Interviewer: What is the target, and where does the binder sit?

Designer: It is a bacterial UPF0033 domain-containing protein. The binder, a nanobody, is modelled against a strand near its N-terminus and a neighbouring helix.

Interviewer: Here is the target sequence: MEEKRYVLDLRGEPCPYPVVYSLQVLAELESGALLEILADCPQSFKSVPEEVVKAGYEMVEPPQKIGPTLRFLVRKP

And the starting nanobody: EVQLVESGGGLVQPGRSLTLSCAASGSADDTHFMGWYRQAPGKQRELVAAIIDRATIYADSVKGRFTISRDNAKNSIYLQMNSLRPEDTALYYCARRDSGDTGRKYWGQGTQVTVSS

In silico complex, binder last:
Amino acid sequence: MEEKRYVLDLRGEPCPYPVVYSLQVLAELESGALLEILADCPQSFKSVPEEVVKAGYEMVEPPQKIGPTLRFLVRKP
Amino acid sequence: EVQLVESGGGLVQPGRSLTLSCAASGSADDTHFMGWYRQAPGKQRELVAAIIDRATIYADSVKGRFTISRDNAKNSIYLQMNSLRPEDTALYYCARRDSGDTGRKYWGQGTQVTVSS
């Protein structure tokens, strides 16, 4: 049984759209899916983890900064 | 009633490219989800790429090789498939969900993609 992994690349999107789009995508994914989110709007480093957890999703790893890129790994329960 | 027609499948050698097309017809006003699924023999149908409102997602296995795009004037979506591998062999389906719908997806009949030497 394999965990299905998806990539959502939101680099270039201004705040607050990385949060908005992340929640829209997570709502459509199947239970157990992993979503890797990439963004570069600095407020997303705080807002994406806060809002995905508030909506009931799970941060699988701490948020990462990789140069200008912000990376999040989220599971839909 | 929305109808989805896929085209562009075929038999190609590994490393080559194909472009799949999905034209939607009917009275769908507001699209929430349009995407591509695939199903290989003996496997479950899996999401490959989708446009969900204004966001685009890809299965990790195809990221960097496949590109989904949309032409609103033609009410169509496309899947550009590059660097094809034998593991991409499957029946590819277009799927759509409208914003006002209670979650029902509309499916096309599928187009076969076969990647073999």

How should I read the comparisons?

Designer: All structures and binding effects here are computed, not measured. Each candidate is compared with the current lead, initially the starting nanobody. Numbering runs sequentially along each chain, without an antibody scheme.

Interviewer: What does R54F do in CDR2?

Designer: It is predicted to leave binding about the same. Arginine and phenylalanine both lie against target Tyr21, so an aromatic ring apparently adds little beside this helix residue.

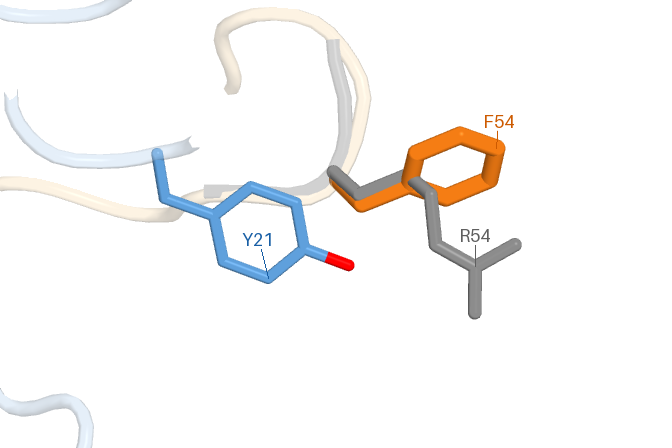
R54F beside target Tyr21, with the old side chain gray, the new one orange and target residues blue. The close-ups each come from a single predicted structure, whose polar contacts are dashed; only those that persist from model to model count as bonds in the text.

Interviewer: And Y58V, further along CDR2?

Designer: Predicted binding hardly changes. The binder's Tyr58 forms a backbone-to-backbone hydrogen bond with Val7 in the target strand. That bond needs no ring, and valine keeps it.

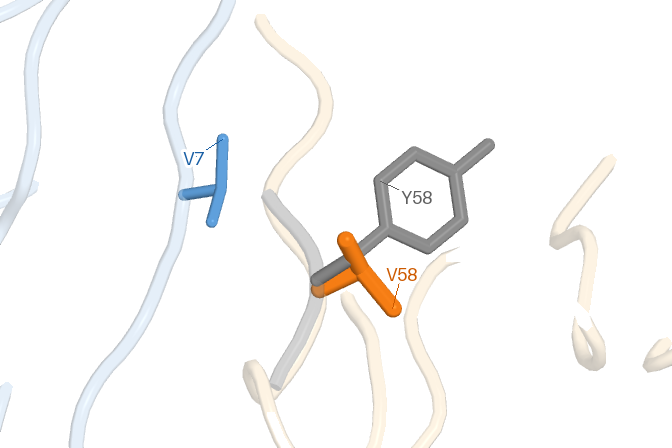
Y58V beside target Val7.

Interviewer: What about a larger ring there, Y58W?

Designer: That is predicted to weaken binding. Tryptophan keeps the backbone bond and adds contact with target Val7 and Asp9. Its bulk may be awkward beside the strand, but the contacts alone don't explain the loss.

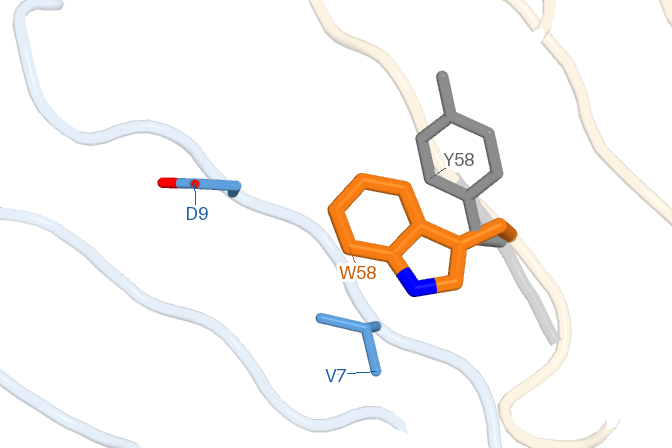
Y58W with target Val7 and Asp9.

Interviewer: How does D53G fare in CDR2?

Designer: Binding is expected to stay much the same. Aspartate rests against target Gln24, while glycine scarcely reaches it, suggesting that this contact contributes little.

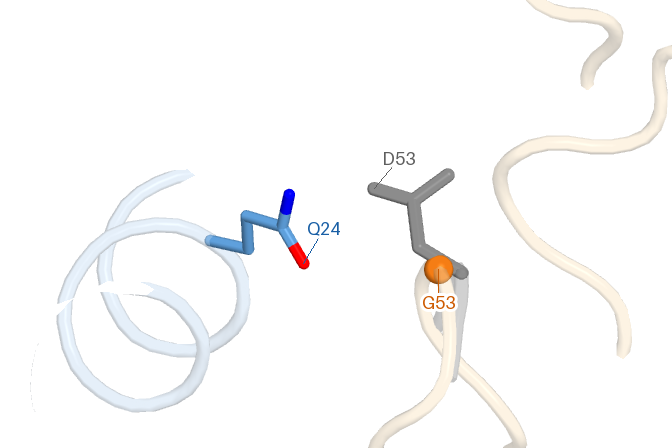
D53G near target Gln24.

Interviewer: Back at binder position 58, what about Y58R?

Designer: This candidate is predicted to weaken binding. The backbone bond to target Val7 survives, but the binder's framework Lys63 loses its contact with that valine. The added positive charge might displace the lysine.

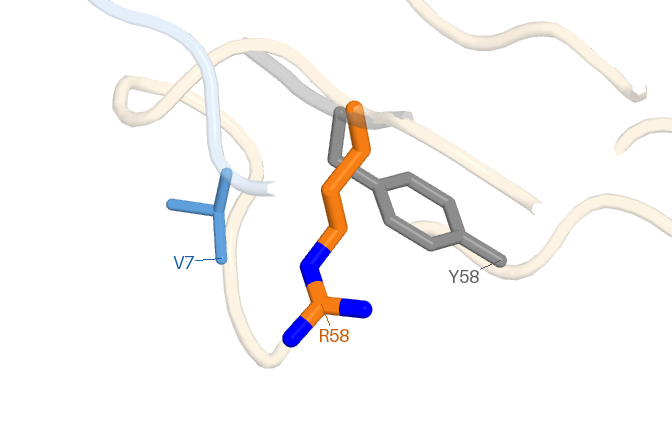
Y58R beside target Val7.

Interviewer: And next door, A59V?

Designer: The prediction is essentially unchanged binding. Alanine only grazes target Lys4, Arg5 and Tyr6, whereas valine settles against Tyr6. There seems to be room for the extra hydrophobic bulk, but little reward.

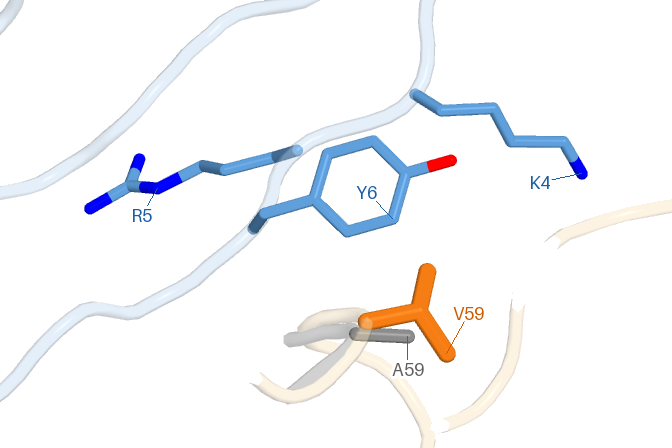
A59V with target Lys4, Arg5 and Tyr6.

Interviewer: What happens with R54S?

Designer: Modelled binding holds steady. Serine still touches target Tyr21, and binder Asp53 gains a hydrogen bond to target Gln24. With arginine, phenylalanine and serine faring alike, position 54 looks tolerant of both size and charge.

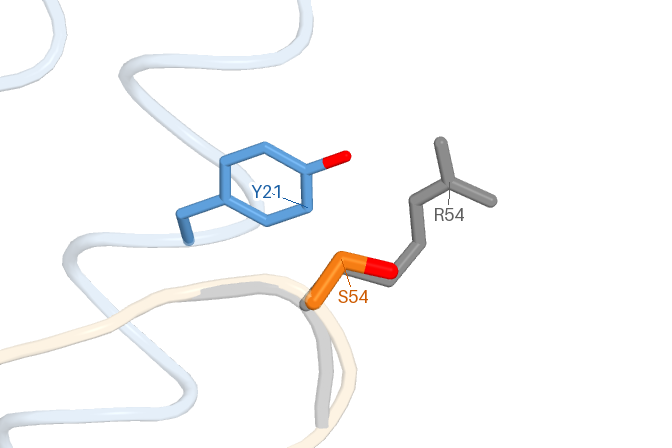
R54S beside target Tyr21.

Interviewer: In CDR3, what does R97Y do?

Designer: The substitution is predicted to weaken binding. Binder Arg97 forms a salt bridge with Glu28 on the target helix. Tyrosine touches that glutamate and hydrogen-bonds to it, but a neutral hydroxyl probably cannot replace the attraction between opposite charges.

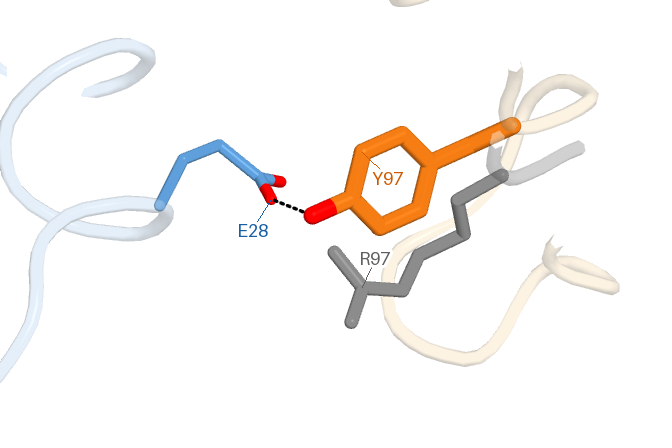
R97Y beside target Glu28.

Interviewer: And A55G, in CDR2?

Designer: Weaker binding is predicted. Alanine leans on target Tyr21; glycine loses that contact and only brushes target Leu8, Asp9 and Leu10. Elsewhere, binder Arg54 gains a salt bridge to target Glu13, binder Thr56 a backbone bond to target Asp9, and binder Arg97 added contact with target Glu28. The missing methyl group, or a floppier loop, may outweigh those gains.

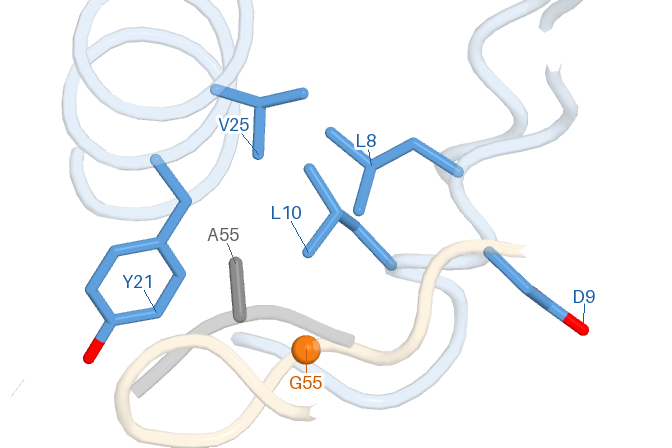
A55G with target Leu8, Asp9, Leu10, Tyr21 and Val25.

Interviewer: What about its neighbour, T56I?

Designer: No real shift in binding is predicted. Both residues merely skim target Val7, Leu8 and Asp9, so isoleucine presumably has little surface to bury. Binder Asp53 gains a hydrogen bond to target Gln24, without evident benefit.

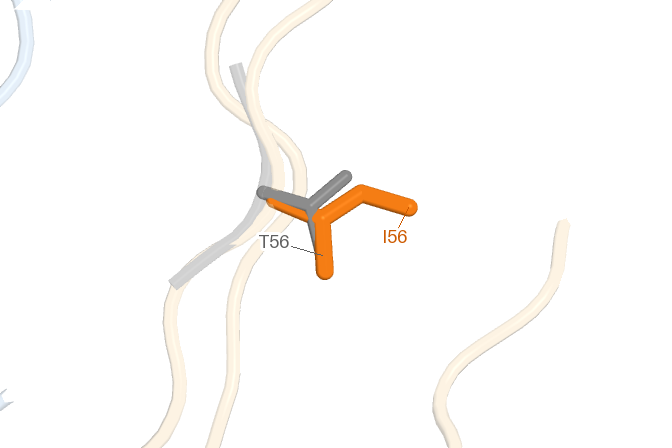
T56I, with no target residue close enough to be drawn.

Interviewer: How does I52S, also in CDR2, compare?

Designer: It is predicted to weaken binding. Isoleucine covers target Val25 and Glu28, and serine trades that for a hydrogen bond to target Gln24, probably leaving hydrophobic surface exposed. In the binder's framework, Tyr37 gains a hydrogen bond to the backbone of target Glu28, and Gln44 meets target Glu30. Binder Glu46 also nears Glu30, which may repel it.

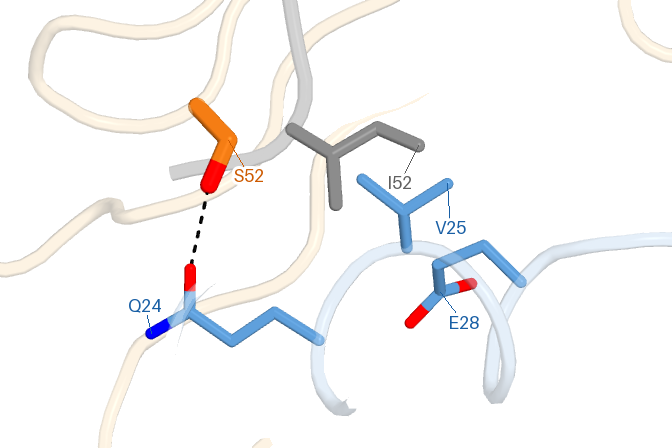
I52S with target Gln24, Val25 and Glu28.

Interviewer: And R97F?

Designer: Phenylalanine here is predicted to weaken binding. It touches target Glu28 but forfeits the salt bridge. Binder Asp53 gains a hydrogen bond to target Tyr21, and binder Arg54 a salt bridge to target Glu13, apparently without compensating. Both aromatic replacements point to the value of arginine's charge.

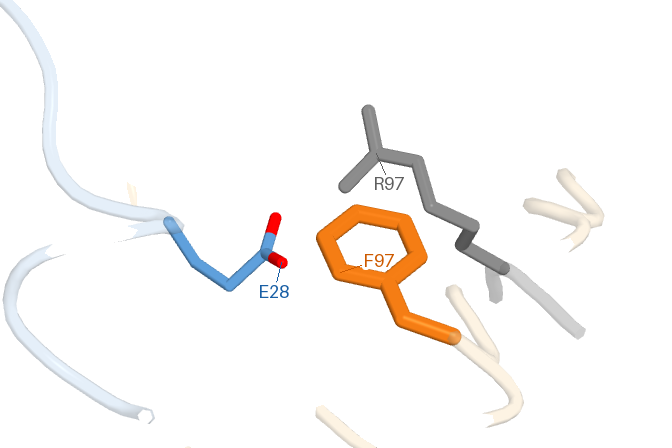
R97F beside target Glu28.

Interviewer: Elsewhere in CDR3, what does R104Y do?

Designer: It is predicted to strengthen binding, and this candidate becomes the current lead. Neither side chain makes a stable target contact, so the cause is unclear. Binder Asp53 gains its hydrogen bond to target Gln24, but that also appears in neutral candidates. An effect on the loop's shape is possible.

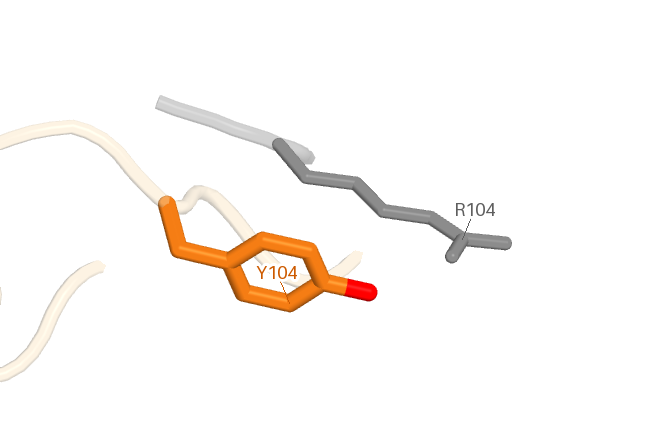
R104Y, with no target residue close enough to be drawn.

Interviewer: With that carried forward, what about I57L in CDR2?

Designer: Stronger binding is predicted, making I57L/R104Y the current lead. In the R104Y background, isoleucine touches target Tyr6, Val25, Leu29 and Leu35; leucine sits against Leu8 and Val25. Its different branching may suit this hydrophobic patch between strand and helix.

The surroundings shift too. Binder Phe33 reaches target Val25, binder Ile52 exchanges target Glu28 for Tyr21, and binder Ala55 leaves that tyrosine. Binder Asp53 loses its bond to target Gln24 and approaches the like charge of target Glu13. The gain may reflect this overall reseating.

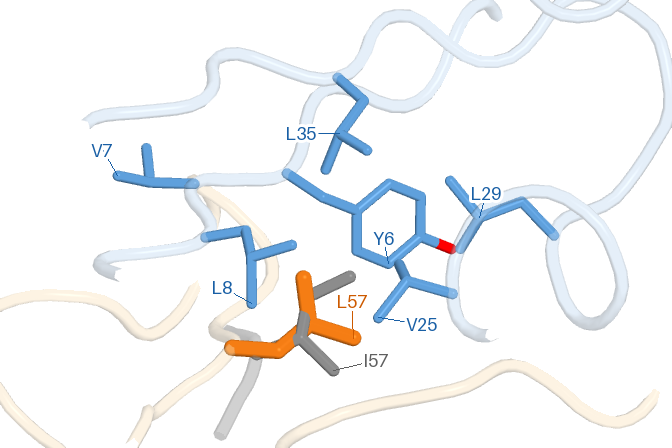
I57L with target Tyr6, Val7, Leu8, Val25, Leu29 and Leu35.

Interviewer: What does adding I52W do?

Designer: That is predicted to weaken binding, so isoleucine stays. Tryptophan keeps the contacts with target Tyr21 and Val25, but binder Phe33 loses target Val25 and Glu28, and binder Asp60 loses a salt bridge to target Arg5. The large ring plausibly crowds its neighbour off the helix.

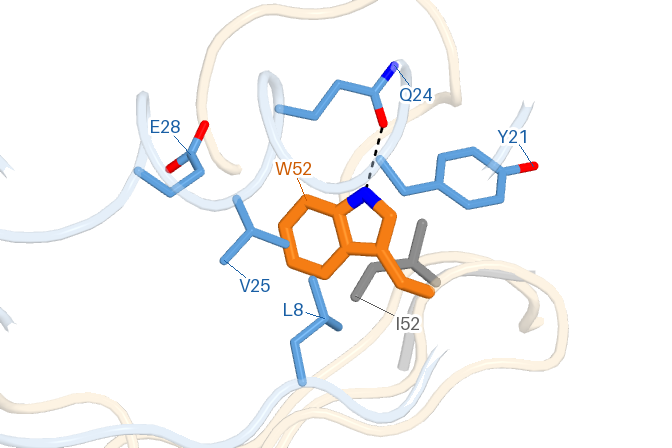
I52W with target Leu8, Tyr21, Gln24, Val25 and Glu28.

Interviewer: And F33W, in CDR1?

Designer: This substitution is predicted to strengthen binding and joins the current lead. Phenylalanine contacts target Gln24, Val25 and Glu28. Tryptophan spans Tyr21 and Val25 and hydrogen-bonds to Gln24, so its broad ring and NH donor seem suited to this partly polar helix face.

Meanwhile, binder Ala55 meets target Glu13, and target Glu28 gains a backbone hydrogen bond from binder Gly103 and contact with binder Tyr104, while losing binder Lys105. Binder Asp53 leaves target Tyr21, and binder Asp60 loses its salt bridge to target Arg5, which therefore looks dispensable.

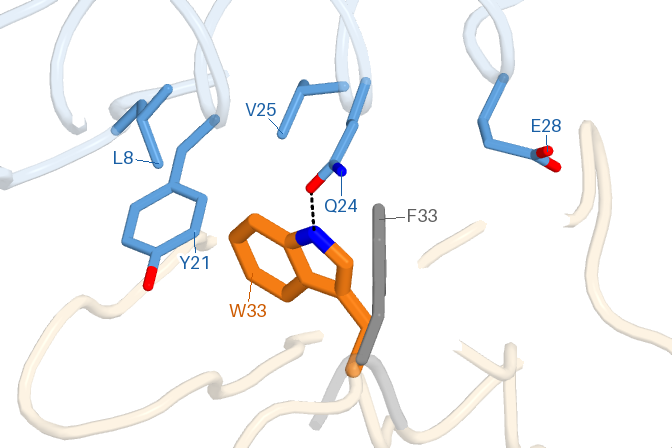
F33W with target Leu8, Tyr21, Gln24, Val25 and Glu28.

Interviewer: Which candidate is best overall?

Designer: F33W/I57L/R104Y, which is predicted to bind far more strongly than the start, with a confidently modelled interface. Its sequence is: EVQLVESGGGLVQPGRSLTLSCAASGSADDTHWMGWYRQAPGKQRELVAAIIDRATLYADSVKGRFTISRDNAKNSIYLQMNSLRPEDTALYYCARRDSGDTGYKYWGQGTQVTVSS

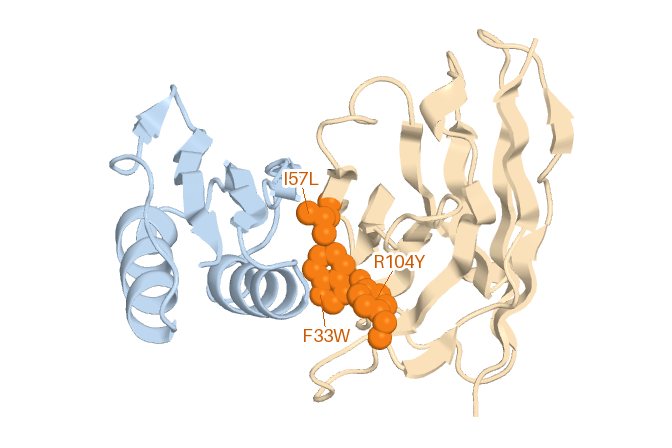
The whole final complex, with the target pale blue, the binder pale orange and the F33W/I57L/R104Y side chains as orange spheres.

Interviewer: So what does this target want from a binder?

Designer: The predictions favor backbone pairing along its strand, with binder Thr56, Tyr58 and Asp60 bonded to target Asp9, Val7 and Arg5, respectively. Beside that, they favor well-fitted hydrophobic cover for target Leu8, Tyr21 and Val25: tryptophan at binder position 33, isoleucine at 52 and leucine at 57. Target Glu28 is best served by a positive partner, binder Arg97. Tyrosine is preferred at binder position 104, although its benefit appears before it contacts that glutamate.

Binder positions 53, 54, 56 and 59 tolerate the substitutions tried. The predictions argue against serine or tryptophan at 52, glycine at 55, tryptophan or arginine at 58, and neutral aromatics at 97.